# A minibinder against a Knr4/Smi1-like protein, one side chain at a time

Our target was a Knr4/Smi1-like domain-containing protein from Pseudomonadota, possibly just one domain of it: MAKEIASIIEEINRIDDPTGRKLTLPDDALIHKYESATGFQFSEDYKEFLKNVSNAFVGYLSPLILNEEMGGVYGELLTTIQQARSVGLPDNWLPICEDNGDYYCIAPDGLIRFWSHDGPSDESWPNLATWADEVWIQGK

And here is the 88-residue minibinder we started from: GEEEIKALIKRRAEKLLEKFEKSLERHKKKDPEFIEEFKKLIEEAEKLSAKEQIKIYERFFEKHAGKFAYDRLPETFQFFVRQLIDLQ

Co-folded model of the target and the binder:
Amino acid sequence: MAKEIASIIEEINRIDDPTGRKLTLPDDALIHKYESATGFQFSEDYKEFLKNVSNAFVGYLSPLILNEEMGGVYGELLTTIQQARSVGLPDNWLPICEDNGDYYCIAPDGLIRFWSHDGPSDESWPNLATWADEVWIQGK
Amino acid sequence: GEEEIKALIKRRAEKLLEKFEKSLERHKKKDPEFIEEFKKLIEEAEKLSAKEQIKIYERFFEKHAGKFAYDRLPETFQFFVRQLIDLQ
């Protein structure tokens, strides 16, 4: 059974590491700027994820961030898209998390799909909540 | 405080080590000498002040620049740690 984004947001907030400074979460206006700049229309699940938990420290991965002051900084979404395209990531896949030169992406079919710089992969997750639970939280 | 910062540095380093381990496994590679060296670094760094820990980790990542996508990982580590230092 596919997980719901609201349930995963609640779990992430419960287990998030409270120590240290957190980056500011994006608001709707900033998300709209990124949609325009990237040419993607973000799903409602991804928007909720971004606004509520994208700055969390719960696993070994860090989701890509939306932050106007972080242009050119590793982990910022626009910068990462440019890097990913330069190494062959399909133009219609939206990266949401980077892992050592590999990417987890929202694909046009609504699945989360993995892209590897080392060759083809058929790994996928039915939605963002399932990816967040299995990969980000659990480390699978 | 200093002890909170040191605990955070250790947690960040342990998560980065886990990231390296998972990346090796995913790409069907092994590098036990690097993993052991990193584990030993975490243990030795814990004995130092927070500022000294940052320097020893930066030196380690410079020494190992180019392993996997290391040029991105040192920047990620420095980014998180320096933000936390600025909070002191």

Every structure and effect I describe came from computer prediction, not measurement.

Let's begin with the site, which consisted mostly of target loops. The binder's helix 1 ran from the target's Asp17 and Thr19, past Phe57 and Tyr60, to an acidic region containing Glu98, Asp102, Asp118 and Glu123. A binder loop rested on the target's Asn100, and helix 4 lay against the target's Met70, Val73 and Tyr74.

In each trial, a script mutated the best design so far, which I call the incumbent, and the variant was ranked against it.

## Helix 1 and the acidic region

For trial 1, consider K15L with K19E, a pair that greatly worsened predicted binding. In the incumbent, both lysines lay against the target's Tyr60, and Lys19 formed a salt bridge with the target's Glu98. The variant could not be placed reliably on the target. A glutamate facing Glu98 would plausibly have turned attraction into repulsion, but the trial could not separate that from the loss of Lys15.

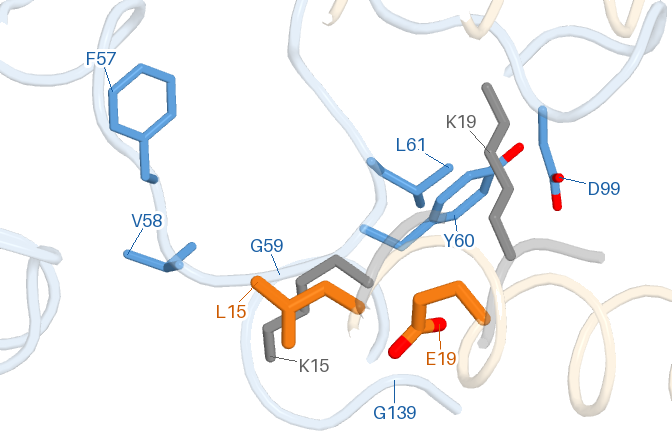
K15L and K19E near the target's Phe57, Tyr60 and Asp99, with old side chains gray, new ones orange and target residues blue. Only one of the repeated predictions is pictured each time, with dashes for its possible hydrogen bonds; only those that persist from model to model count as bonds in the text.

In trial 2, I'd call H27Y with F80L a heavy loser for predicted binding. The binder's His27 had hydrogen-bonded to the target's Asp102 and Asp118, while Phe80, on helix 4, had no consistent partner. No trustworthy binding arrangement emerged afterward. Tyrosine may have been too large for the space by those aspartates, although either mutation could have been responsible.

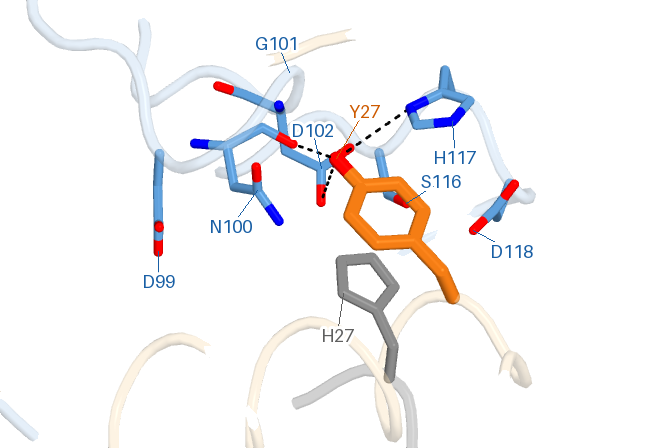
H27Y beside the target's Asp102, His117 and Asp118.

Trial 3's mutations were K19V and F79Y, and the computed call was binding much weakened relative to the incumbent. Valine removed the charge that had paired with the target's Glu98. Tyrosine added a hydroxyl to a ring that had sat against the target's Leu23, Met70 and Val73. The variant's placement was uncertain, and this trial alone could not divide the blame.

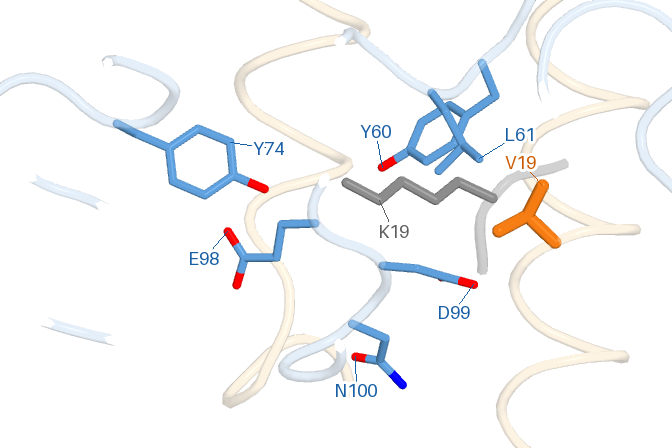
K19V near the target's Tyr60, Glu98 and Asp99.

With K19T applied alone in trial 4, predicted binding was reduced. Again there was no dependable complex to inspect. Lysine had laid its long hydrocarbon stem along the target's Tyr60 and delivered a positive charge to Glu98. I infer that a short, neutral threonine could not do both jobs.

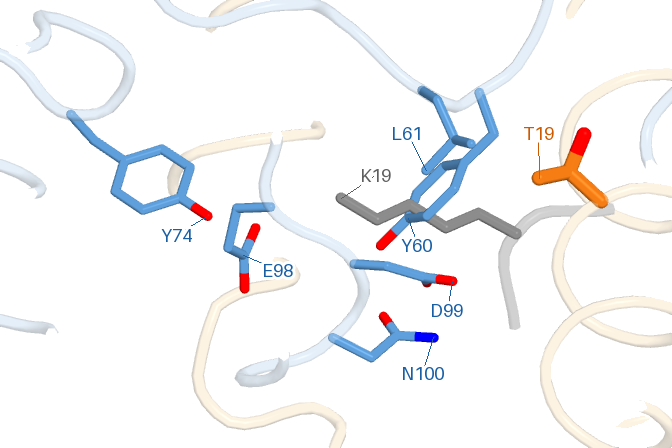
K19T near the target's Tyr60, Glu98 and Asn100.

Swapping in R26L, in trial 5, left a far weaker predicted binder. Arg26 had hydrogen-bonded to the target's Tyr104, leaned on Phe114 and formed a salt bridge with Glu123. The leucine variant found no convincing position on the target. Leucine could supply neither polar interaction, and the design, at least as it then stood, may have depended on them.

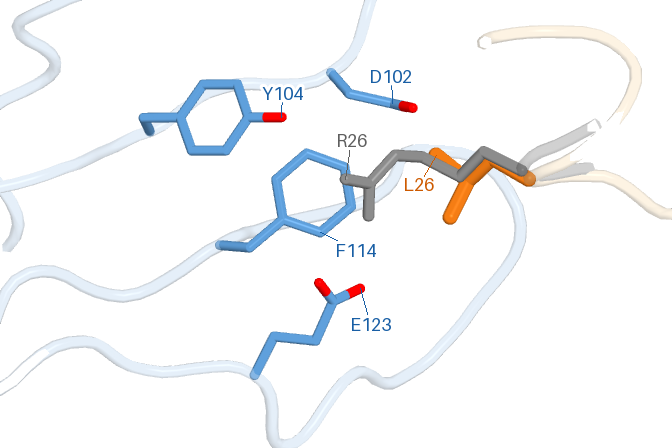
R26L, laid onto the earlier design's pose, with the target's Tyr104, Phe114 and Glu123.

## Helix 4 and the target's Tyr74 loop

For trial 6, consider F79Y alone, which left predicted binding about where it was. The ring traded the target's Leu23, Met70 and Val73 for Tyr74, and the binder's Leu87 lost touch with the target's Arg21. This tolerance pointed to K19V as the likelier problem in trial 3. The starting design remained the incumbent.

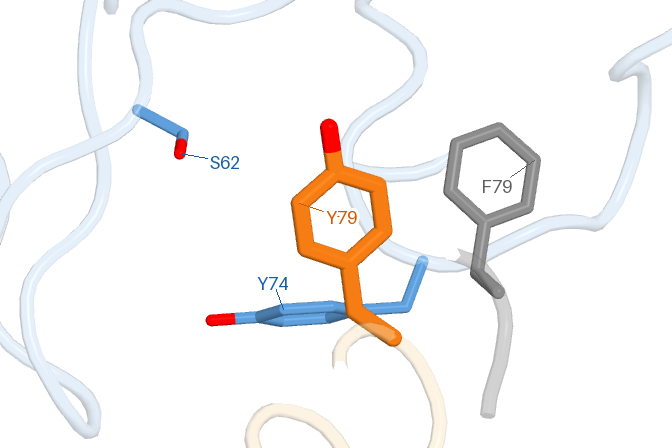
F79Y with the target's Ser62 and Tyr74, the old binder laid onto the new pose.

In trial 7, I'd call R72Y a big winner for predicted binding, and it became the incumbent. Arg72 had looked well connected, with a salt bridge to the target's Glu98, hydrogen bonds to Gln83 and Tyr103, and contact with Tyr74. The tyrosine held no consistent contact in this model. Meanwhile, the binder's Phe79 left the target's Leu23 and gained Tyr74 and Gly75. Perhaps helix 4 settled differently, but the contacts did not explain so large a gain.

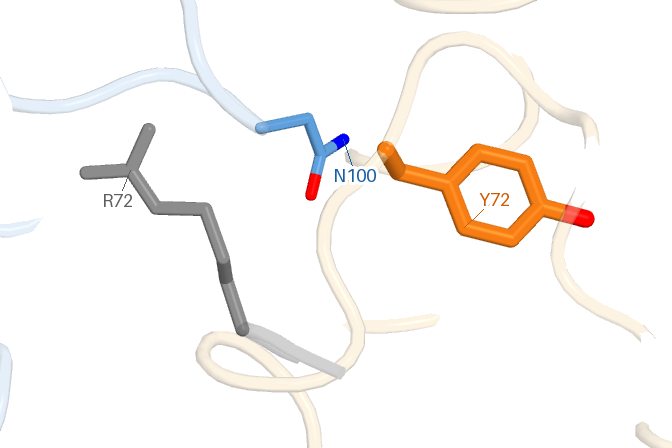
R72Y with the target's Asn100, the old binder laid onto the new pose.

## Helix 1 and the target's Phe57 loop

Trial 8's mutations were R11K and R12I, and the computed call was improved binding, so both were carried forward. Lys11 kept the arginine's salt bridge to the target's Asp17 and its hydrogen bond to Thr19, and also nestled against Asp17 and Phe57. Ile12 only grazed that phenylalanine, on which Arg12 had rested. Nearby, the binder's Lys15 gained hydrogen bonds to the backbone of the target's Val58 and Gly59. Smaller side chains may have let the helix fit more closely, though neither mutation could be credited alone.

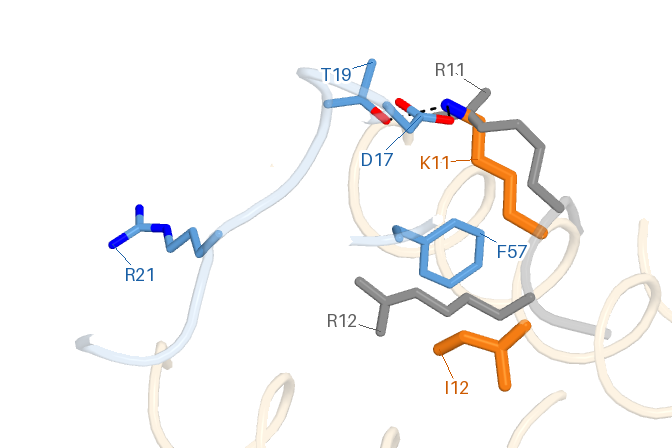
R11K and R12I beside the target's Asp17, Thr19 and Phe57.

With K15W applied in trial 9, predicted binding was sharply reduced. Lys15 had donated hydrogen bonds to the target's backbone at Val58, Gly59 and Leu61. Tryptophan touched the target's Phe57, Gly59 and Tyr60 but made none of those bonds, and the binder's Lys11 lost its hydrogen bond to the target's Thr19. My reading is that this loop's carbonyl oxygens suited a compact ammonium group, which an aromatic ring could not replace.

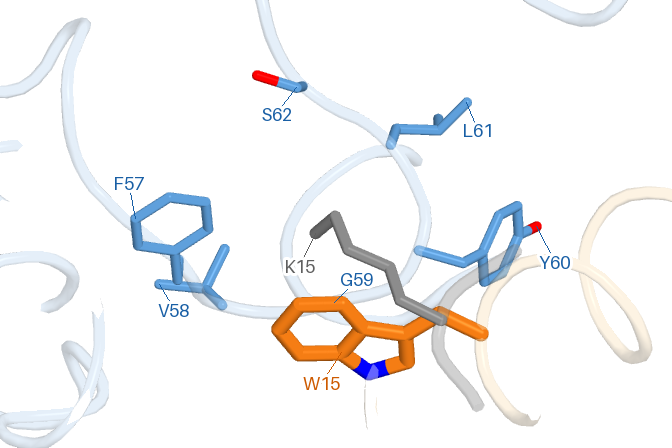
K15W against the target's loop from Phe57 to Ser62.

## Around the target's Asn100 and Arg21

Swapping in A69P, in trial 10, gave a stronger predicted binder and a new incumbent. Ala69, in the binder's loop, had rested on the target's Asn100. Proline only brushed that residue, while the binder's Ser23 regained contact with it. Because proline restricts the backbone, I suspect the benefit came from holding the loop in a useful shape.

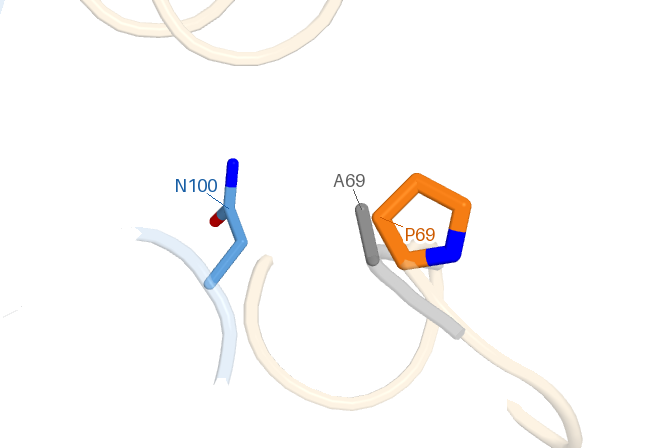
A69P beside the target's Asn100.

For trial 11, consider F68D, next door in the loop, which made little difference to predicted binding and was not kept. Phe68 had lain against the target's Asn100 and His117. Aspartate hydrogen-bonded to that histidine but brought its negative charge close to the target's Asp118. The attraction and repulsion may have roughly cancelled.

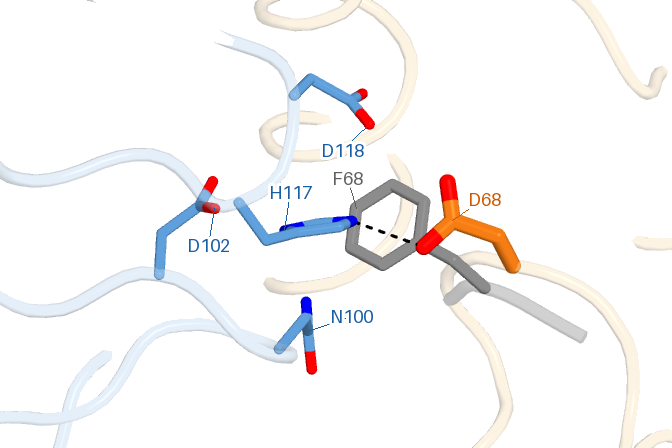
F68D among the target's Asn100, His117 and Asp118.

In trial 12, I'd call L87P neutral for predicted binding, and the incumbent stayed. Leu87, in the binder's tail, by then had no regular partner, whereas proline touched the target's Arg21. An extra contact so near the chain's end was apparently worth little.

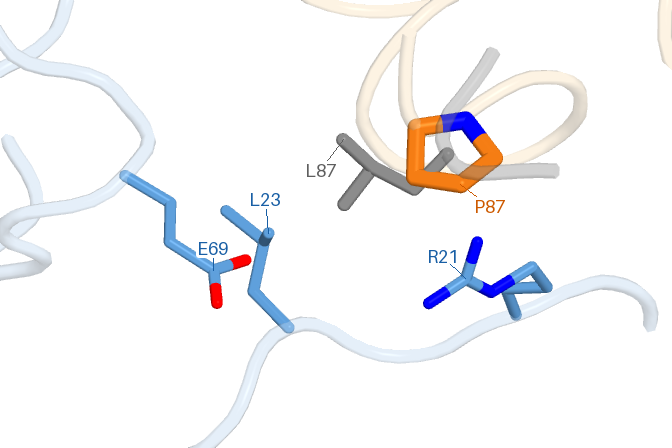
L87P near the target's Arg21, Leu23 and Glu69.

Trial 13's mutation was F20V, on helix 1, and the computed call was improved binding, making this variant the incumbent. Both side chains merely skimmed the target's Asn100, so the effect was probably indirect. The binder's Lys15 gained a hydrogen bond to the target's Ser62, and Tyr72 reached the target's Gln83, although the binder's Ser23 and His27 lost some packing. Removing a bulky ring may have allowed the helices to adjust.

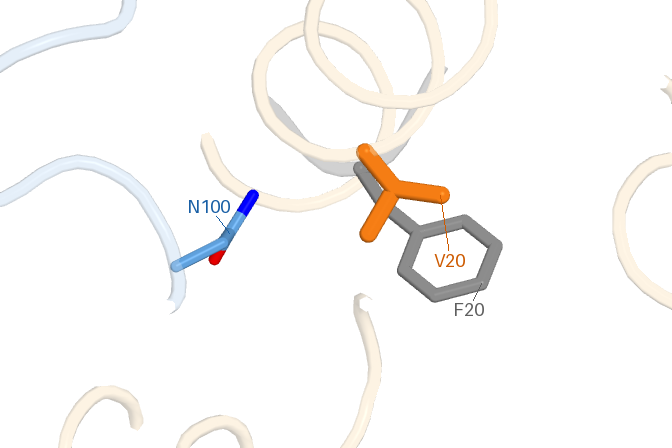
F20V near the target's Asn100.

With L84D applied in trial 14, predicted binding was maintained, and the incumbent held. Leu84, late in helix 4, had touched the target's Phe57 and shared a backbone hydrogen bond with the target's Arg21. Aspartate kept only a glancing contact with that arginine. Its opposite charge might have offered some compensation, or the leucine may have contributed little.

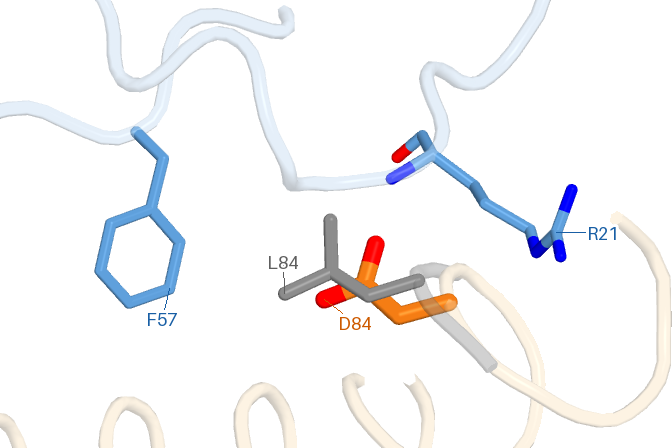
L84D near the target's Arg21 and Phe57.

## Both helices across the middle of the site

Swapping in I12V and K19I, in trial 15, left a weaker predicted binder. Val12 lost the faint contact with the target's Phe57. Ile19 still lay against the target's Tyr60 and Asn100, but the salt bridge to Glu98 was gone, and the binder's Lys15 lost hydrogen bonds to the target's Leu61 and Ser62. The mutations were not separated, though the result fitted the earlier suggestion that position 19 needed reach and positive charge.

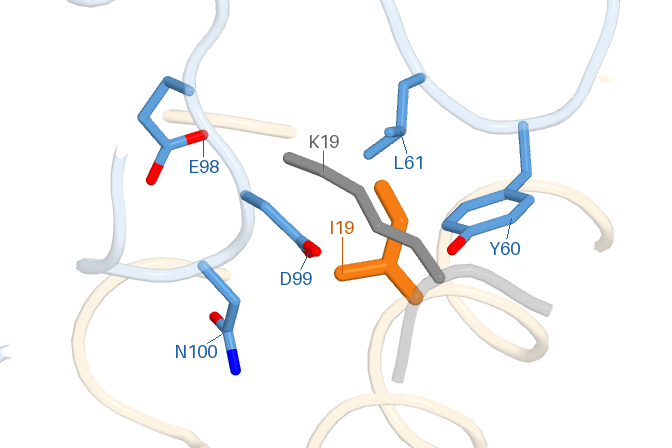
K19I near the target's Tyr60, Glu98 and Asn100.

For trial 16, consider F80H, which left predicted binding essentially alone and was not adopted. On helix 4, Phe80 had come to rest against the target's Phe57 and Ser62, and histidine scarcely reached either. Since a smaller, more polar ring did as well, this packing probably carried little of the load.

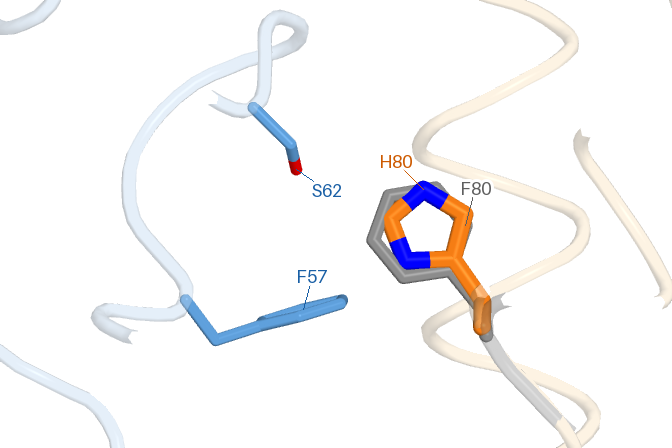
F80H beside the target's Phe57 and Ser62.

## The edges of the site

In trial 17, I'd call R26I with E75R neutral for predicted binding, and neither was kept. Ile26 stayed against the target's Phe114 but gave up the arginine's bonds to Tyr104 and Glu123. On helix 4, Arg75 preserved the glutamate's contact with the target's Tyr74 and added a hydrogen bond to the target's Gln83. Recall how costly R26L was. Either Arg75 compensated here, or this incumbent relied less on Arg26, or isoleucine fitted better than leucine; the trial could not say which.

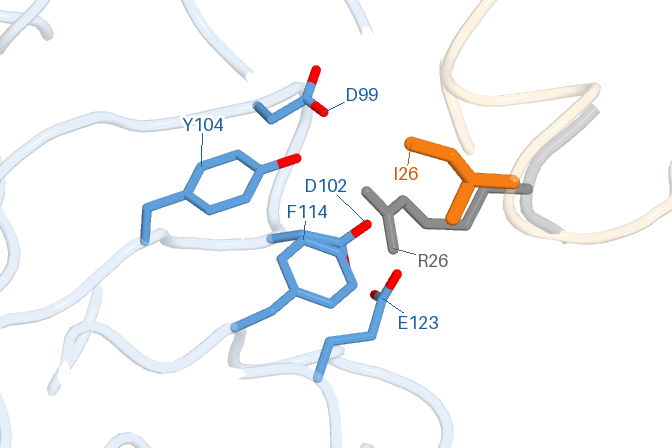
R26I near the target's Tyr104, Phe114 and Glu123.

Trial 18's mutation was L87N, and the computed call was binding about unchanged relative to the incumbent, which stayed. Asparagine touched the target's Arg21, where leucine had made no lasting contact. As with proline, reaching that arginine from the tail seemed to add little.

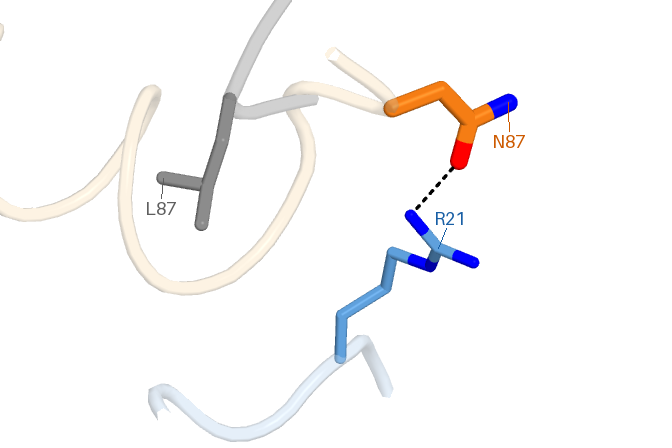
L87N with the target's Arg21, the old binder laid onto the new pose.

## The whole interface

The best design was the one from trial 13, carrying R11K, R12I, F20V, A69P and R72Y: GEEEIKALIKKIAEKLLEKVEKSLERHKKKDPEFIEEFKKLIEEAEKLSAKEQIKIYERFFEKHAGKFPYDYLPETFQFFVRQLIDLQ

It ranked far above the start in predicted binding, and its interface was modelled with confidence. In this complex, the binder's Tyr72 lay against the target's Tyr74, Asn100 and Gly101 and hydrogen-bonded to the target's Gln83.

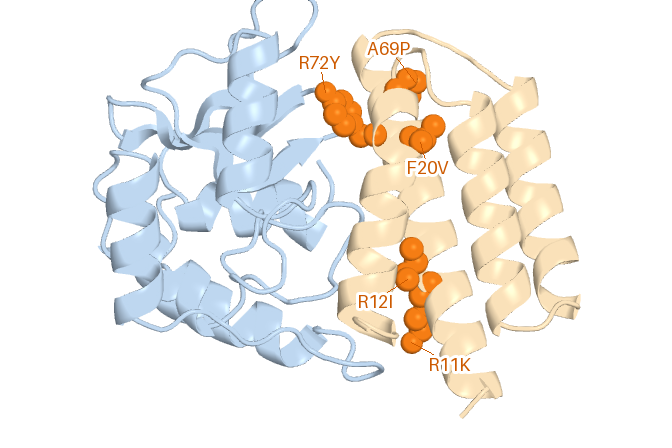
The whole final complex, with the target pale blue, the binder pale orange and side chains that differ from the start as orange spheres.

So what did this target want? Above all, the predictions favored long, positive side chains on helix 1: Lys15 to bond with the target's backbone around Gly59, and Lys19 to pair with the target's Glu98. On either side, Lys11, introduced together with Ile12, met the target's Asp17, while Arg26 and His27 engaged the acidic region, though the evidence for those positions was less clean.

Elsewhere on the binder, they favored a small hydrophobic valine at 20, proline at 69 and tyrosine over arginine at 72, possibly for overall fit. Either aromatic ring tried served at 79, and positions 68, 80, 84 and 87 tolerated polar replacements without gain. The things to avoid, by these predictions, were a bulky ring at 15, a shorter neutral or acidic side chain at 19 and, at least in the starting design, leucine at 26.